Scientist: The target is the plasmid partitioning protein RepB C-terminal domain-containing protein from Rhizobiaceae.

Target sequence: MVLAQGQENSARQDLSFIERALYAAELEAGGFQRPVIMAALAVDKSNLSRLIQAAKQLPADIIRLIGAAPKTGRDRWYELSARLGQAGASETARTLLNDDEVRRLNSDERFARVFEAVTPKKPKAVKTEVEVWKLRTARRPLVTSKTSVP

Starting minibinder: MSEEERRKKAKELIEIAAQYPDDPELRNLLMDYAFLLLGLESFGRPYERRGKSEEEMARMVKKAIEEANQ

Predicted structure:
Amino acid sequence: MVLAQGQENSARQDLSFIERALYAAELEAGGFQRPVIMAALAVDKSNLSRLIQAAKQLPADIIRLIGAAPKTGRDRWYELSARLGQAGASETARTLLNDDEVRRLNSDERFARVFEAVTPKKPKAVKTEVEVWKLRTARRPLVTSKTSVP
Amino acid sequence: MSEEERRKKAKELIEIAAQYPDDPELRNLLMDYAFLLLGLESFGRPYERRGKSEEEMARMVKKAIEEANQ
Repeated sequence: MVLAQGQENSARQDLSFIERALYAAELEAGGFQRPVIMAALAVDKSNLSRLIQAAKQLPADIIRLIGAAPKTGRDRWYELSARLGQAGASETARTLLNDDEVRRLNSDERFARVFEAVTPKKPKAVKTEVEVWKLRTARRPLVTSKTSVP
Repeated sequence: MSEEERRKKAKELIEIAAQYPDDPELRNLLMDYAFLLLGLESFGRPYERRGKSEEEMARMVKKAIEEANQ
């Protein structure tokens, strides 16, 4: 049983990951030092860092719109945090979370819908220089008369 | 209690809890009450979901602190 696993045994299983993240971030914002927060929450340094990071990186309104998401764990929240760093992703999430259909879901379902909507889907990033030119426009004009390059 | 009084009390509890890293029962009790005082119950999940009201938590916490300070 290593430190990280002892963490699970004393962690609050009745609190979801995001609830713990908000608590940790609020404690730090309130002036508590991390060693104090670690001891008070019974989390080790890396887990505290991830809790606070998730809470700071995720827009607070998106967290509130999703909700507690009790079945949604650390890895999915952390991945969502990374995905929301992509341009436009937070606006996509907000638009989706304000949809009446989504608002009727439970919080884990809302999480799943947002998670899917901002999936990086695929770094099908253009790795062929010719693809722009096959698809469309972006860079066709060698002396382009357009402002957009792709 | 006012929101400001609740926050001040929660700060005291958190600082006490941090001084007992080897007493998870005391630490978790203190942190449970501190979280409740900070208003985290309003996240759609009232803290009393453990079957204890705020008043019960306050009594348990008061007793536990008195014993720890003895």

Colleague: All structures and outcomes here come from computation, with nothing measured experimentally.

Scientist: What does M31→L do in the binder's second helix?

Colleague: Predicted binding is reduced. Leucine meets target A40 as methionine does, but the binder shifts and its F43 loses target G67. Side-chain shape may matter beyond hydrophobicity.

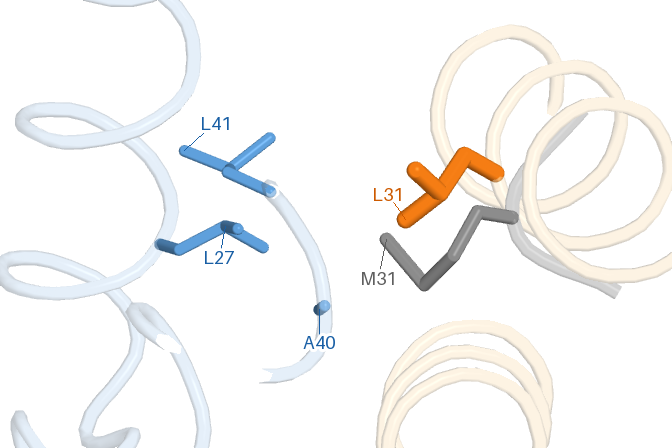
M31→L near target L27, A40 and L41, with the old side chain gray, the new one orange and target residues blue, as throughout. Only one of the repeated predictions is pictured each time, with dashes for its possible hydrogen bonds; a bond that most other predictions lack is treated as absent in the text.

Scientist: What about K11→V in the first helix with R49→M in the third?

Colleague: Together they give a predicted loss. Originally, binder K11 rests against target F32, and binder R49 grazes target D14. The variant cannot be placed reliably, and neither swap can be singled out.

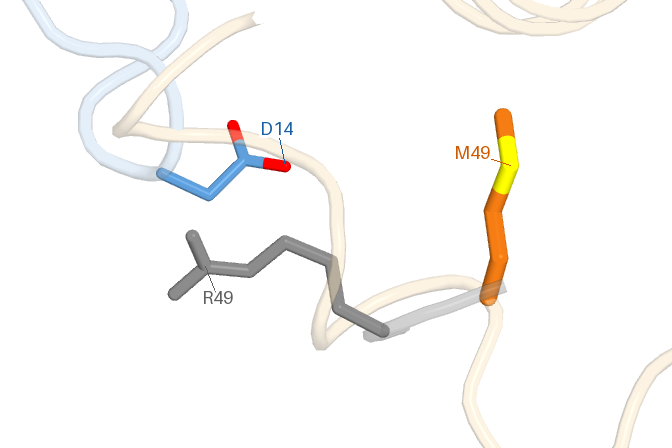
R49→M beside target D14, overlaid on the earlier pose.

Scientist: And A18→L in the first helix?

Colleague: That reduces predicted binding. The alanine touches target V36, but leucine's position is too uncertain to explain the loss.

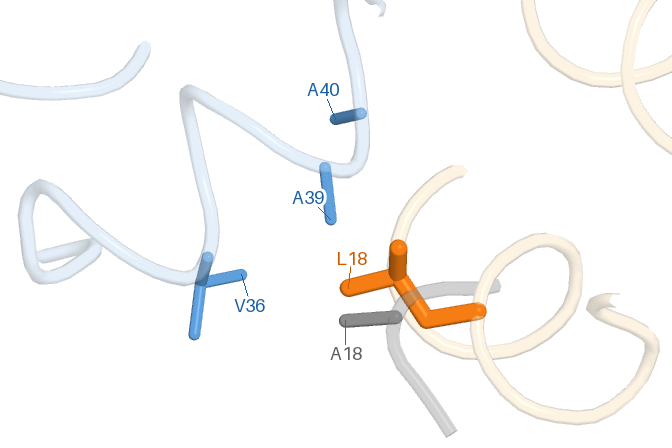
A18→L near target V36, A39 and A40.

Scientist: How does R27→W fare in the second helix?

Colleague: It is a predicted loss. Arginine lies against target A40 and A42. A rigid ring might fit there less easily, though the modelled arrangement is unreliable.

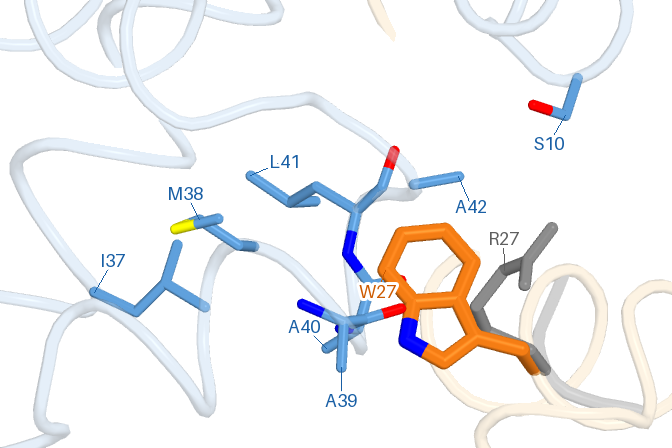
R27→W near target A40, L41 and A42, overlaid on the earlier pose.

Scientist: What happens with A18→F?

Colleague: Predicted binding is greatly reduced. As with leucine, no dependable arrangement replaces alanine's contact with target V36, so the cause remains open.

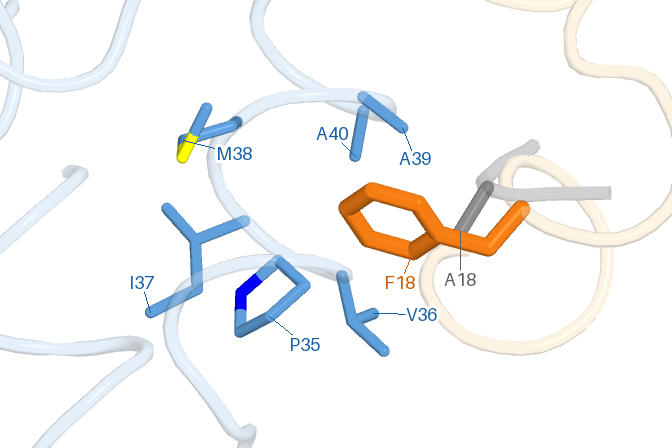
A18→F near target V36, A39 and A40, overlaid on the earlier pose.

Scientist: And K11→I?

Colleague: Predicted binding is essentially unchanged. Both side chains meet target F32, despite a shift in the binder, suggesting that this contact needs no positive charge. The starting design remains the running best.

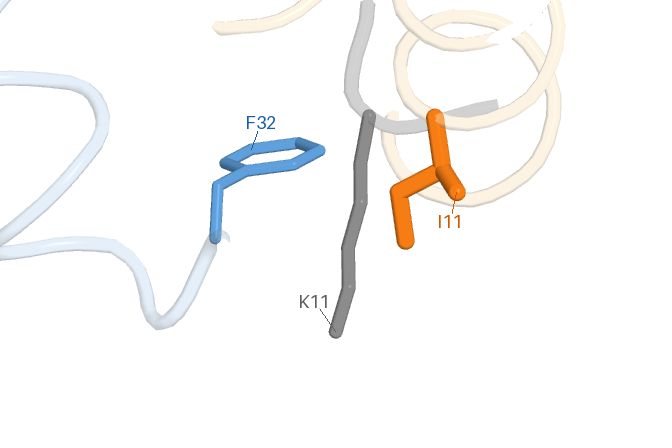
K11→I beside target F32.

Scientist: What about S42→Y, in the loop after the second helix?

Colleague: That brings a predicted gain and becomes the running best. Serine has no consistent partner, whereas tyrosine lies against target L22 and Y23 and hydrogen-bonds to target E26. A ring with a polar tip plausibly suits this mixed surface. The binder also shifts, bringing its P21 against target A39.

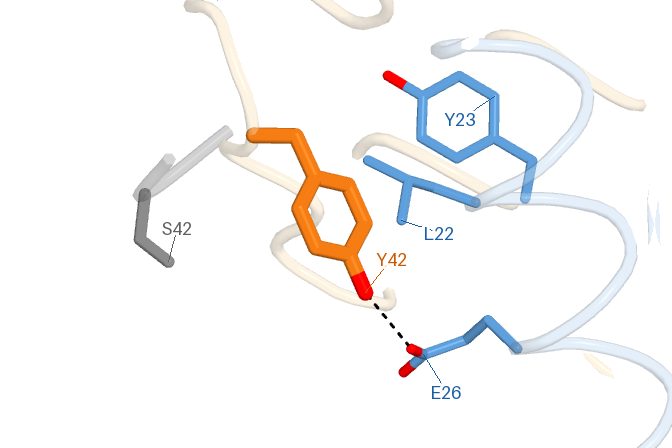
S42→Y with target L22, Y23 and E26, the old binder overlaid on the new pose.

Scientist: Next, M31→I together with K52→Y, in a later loop?

Colleague: Predicted binding is improved, and both swaps enter the running best. Isoleucine keeps target A40 and adds Y23, while tyrosine reaches target R12, where lysine had no lasting contact. Binder A18 gains target A39 and A40, and binder E25 gains target R12, though binder P21, R27 and N28 each give up a contact. Either swap, or both, could be responsible.

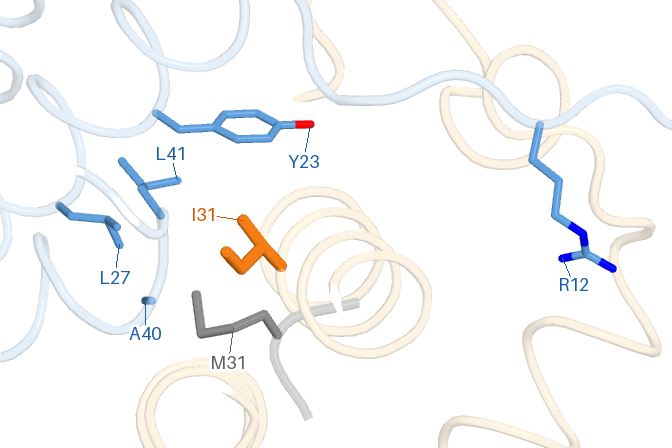
M31→I among target R12, Y23, L27, A40 and L41.

Scientist: What does I31→W do?

Colleague: It causes a large predicted loss. Tryptophan retains target Y23 and A40 and adds L41, but binder A18 and R27 leave target A40, and binder E25 leaves target R12. The bulky ring seems to gain its contact at its neighbours' expense.

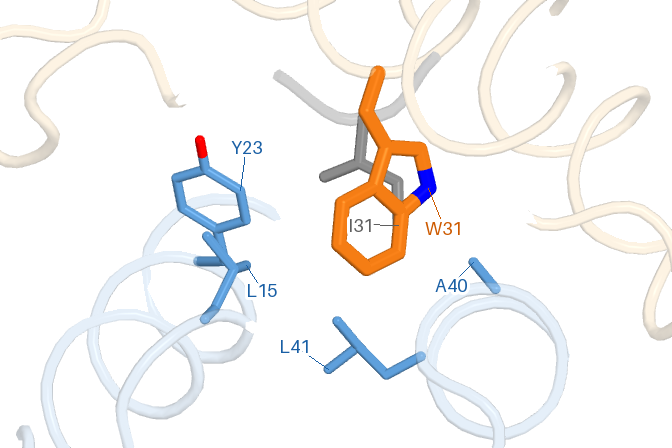
I31→W among target L15, Y23, A40 and L41.

Scientist: And N28→Q, also in the second helix?

Colleague: Predicted binding is sharply reduced. Asparagine hydrogen-bonds to target D14 and touches L15, while glutamine only brushes L15. Binder A18, E25 and Y42 lose contacts too. One extra carbon probably puts the amide out of position.

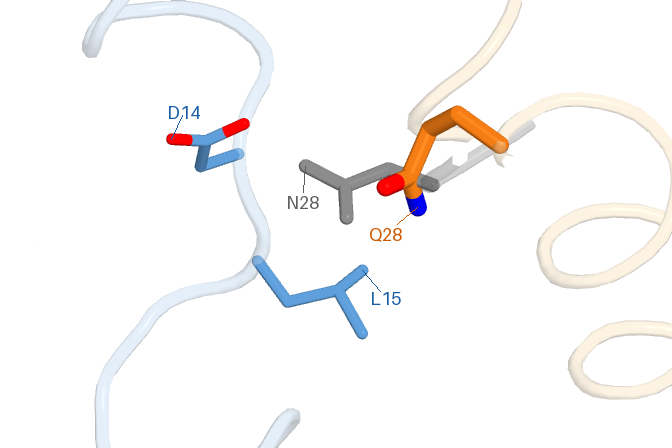
N28→Q beside target D14 and L15.

Scientist: How about F43→T in the loop?

Colleague: The predicted loss is large. Phenylalanine nestles among target I18, E19, L22, I63, G67 and A68. Threonine is presumably too small and polar to fill that site, and the complex cannot be modelled with confidence.

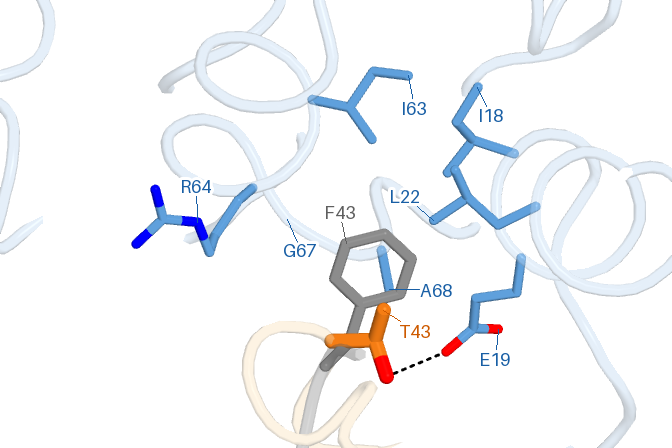
F43→T among target I18, E19, L22, I63, R64, G67 and A68.

Scientist: What comes of A18→W?

Colleague: Predicted binding is improved, making this the running best. Alanine by now touches target A39 and A40. Tryptophan lies against target A39 and A42 and hydrogen-bonds to the backbone of A39. The first helix resettles: binder R7 gains target F32, binder K11 and I14 move from F32 to target V36, and I14 also leaves target L27.

Tryptophan's ring NH offers a bond that leucine and phenylalanine cannot, which may explain the difference. Those swaps were made in the starting design, however, so the surroundings differ too.

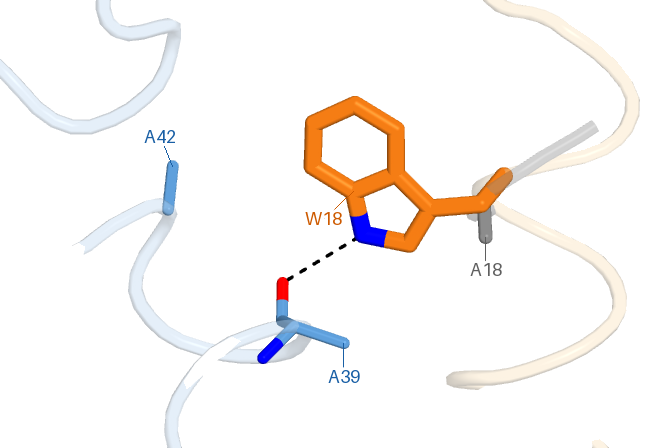
A18→W with target A39 and A42, the old binder overlaid on the new pose.

Scientist: What about A10→S in the first helix with L40→V in the loop?

Colleague: The pair greatly reduces predicted binding. Binder A10 only skims target F32, while binder L40 contacts target Y23, E26 and L27. Neither replacement holds a contact, and the first helix slips from target V36, although binder R7 gains a salt bridge to target E26. Valine's shorter reach is a plausible cause, but the swaps are not separated.

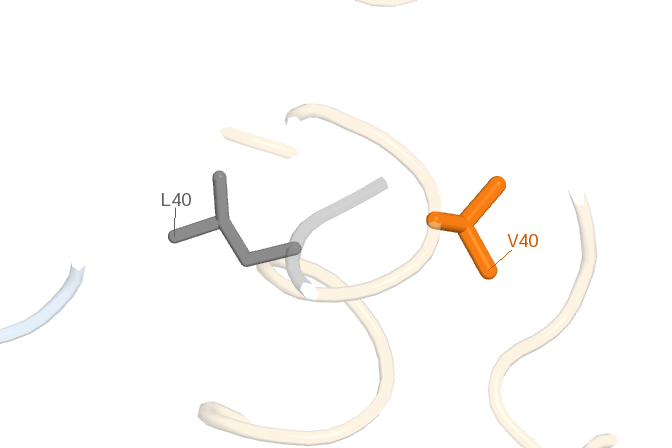
L40→V, the old binder overlaid on the new pose, with no target residue near enough to draw.

Scientist: And F43→M?

Colleague: Another large predicted loss. Methionine keeps target L22, I63 and G67 but gives up E19, R64 and A68, and binder P46 leaves target L15. New contacts from binder F35 to target A40 and L41 do not compensate. The site appears to favor a broad ring over a slender hydrophobic chain.

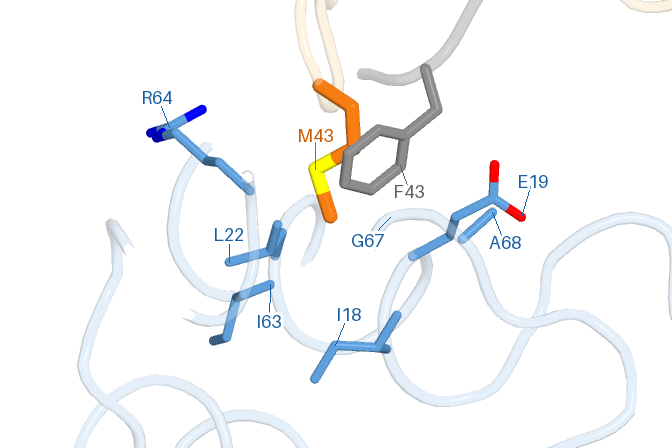
F43→M among target I18, E19, L22, I63, R64, G67 and A68.

Scientist: How does R50→H fare in the third helix?

Colleague: Predicted binding is much reduced. Arginine forms a salt bridge with target D14, despite sitting near the like-charged target R12. Histidine, shorter and mostly neutral, finds no stable partner. Binder R49 picks up the bridge, apparently without making up for it, and binder P46 loses target L15.

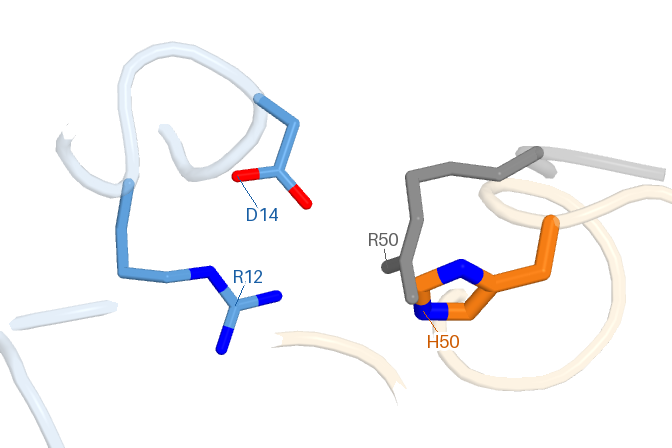
R50→H near target R12 and D14.

Scientist: What about R7→N in the first helix with F43→S?

Colleague: They produce a large predicted loss. Binder R7 normally hydrogen-bonds to the backbone of target G30 and touches F32, while binder F43 fills the site around target L22 and I63. The variant has no trustworthy placement. Removing the ring could suffice, judging by the other swaps there, so the effect of R7→N is unknown.

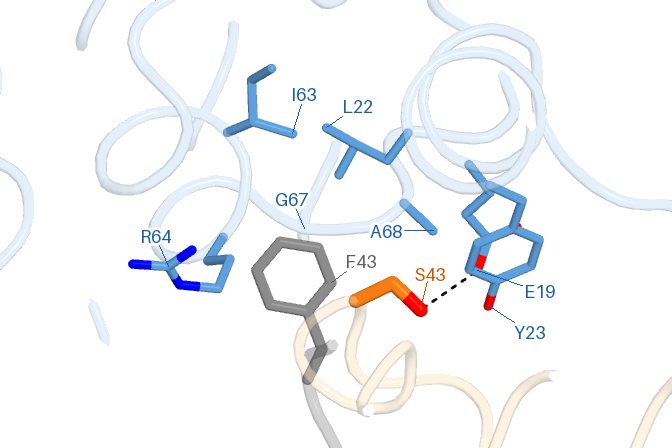
F43→S among target E19, L22, Y23, I63, R64, G67 and A68.

Scientist: And F35→L in the second helix?

Colleague: That strongly reduces predicted binding. Leucine keeps target Y23 and adds L27, but the binder shifts and its R50 fits less closely against target D14. Pairing two aromatic rings may matter, though the contacts alone hardly explain so large a loss.

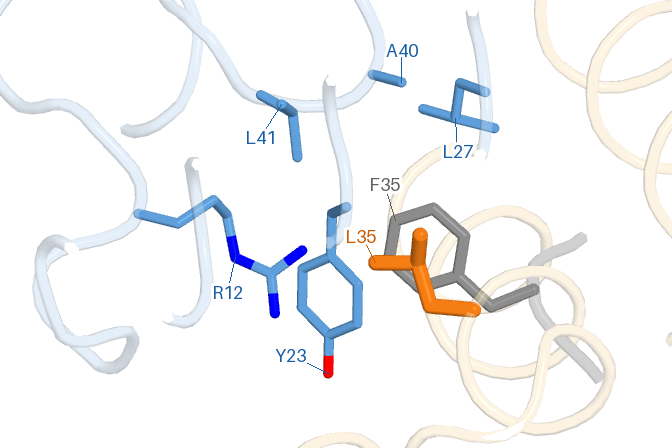
F35→L among target R12, Y23, L27, A40 and L41.

Scientist: What does D32→A do in the same helix?

Colleague: The result is a large predicted loss. Aspartate forms a salt bridge with target R12, whereas alanine has no charge or regular partner. The first helix also rearranges, with binder K11 returning from target V36 to F32. The bridge probably helps hold the binder in register.

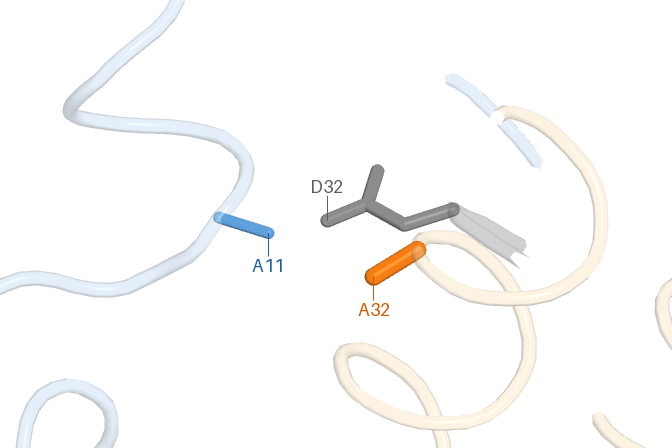
D32→A near target A11, the old binder overlaid on the new pose.

Scientist: Which design is best overall?

Colleague: The one carrying A18→W, M31→I, S42→Y and K52→Y. Its predicted binding is greatly improved over the start, and its interface is modelled confidently, although binder Y52's contact and Y42's hydrogen bond are no longer evident.

Final sequence: MSEEERRKKAKELIEIAWQYPDDPELRNLLIDYAFLLLGLEYFGRPYERRGYSEEEMARMVKKAIEEANQ

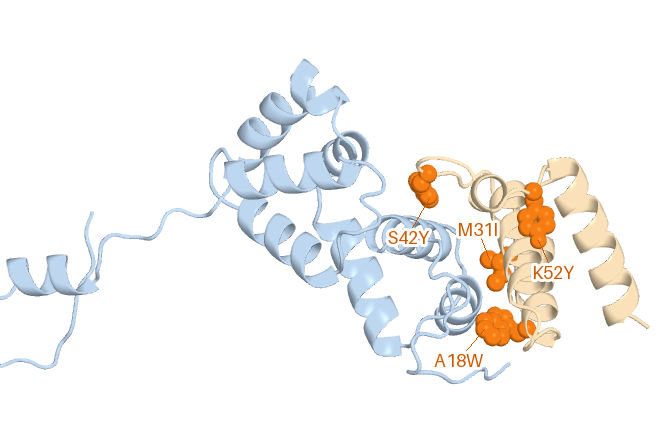
The final complex, with the target pale blue, the binder pale orange and changed side chains as orange spheres.

Scientist: So what does this target want from a binder?

Colleague: The predictions favor aromatic and hydrophobic side chains around target L22, Y23 and I63: phenylalanine at binder positions 35 and 43, tyrosine at 42, and probably leucine at 40. Beside target A39 and A40, they favor tryptophan at binder 18, with its backbone hydrogen bond, and accommodate isoleucine at 31. Along the target's A11 to D14 loop, they favor binder N28's short amide, D32's negative charge and R50's long, positive side chain.

They disfavor losing the rings at binder 35 or 43, lengthening 28, removing either of those charges, or putting tryptophan at 27 or 31. An added contact can still accompany a predicted loss when the rest of the binder shifts.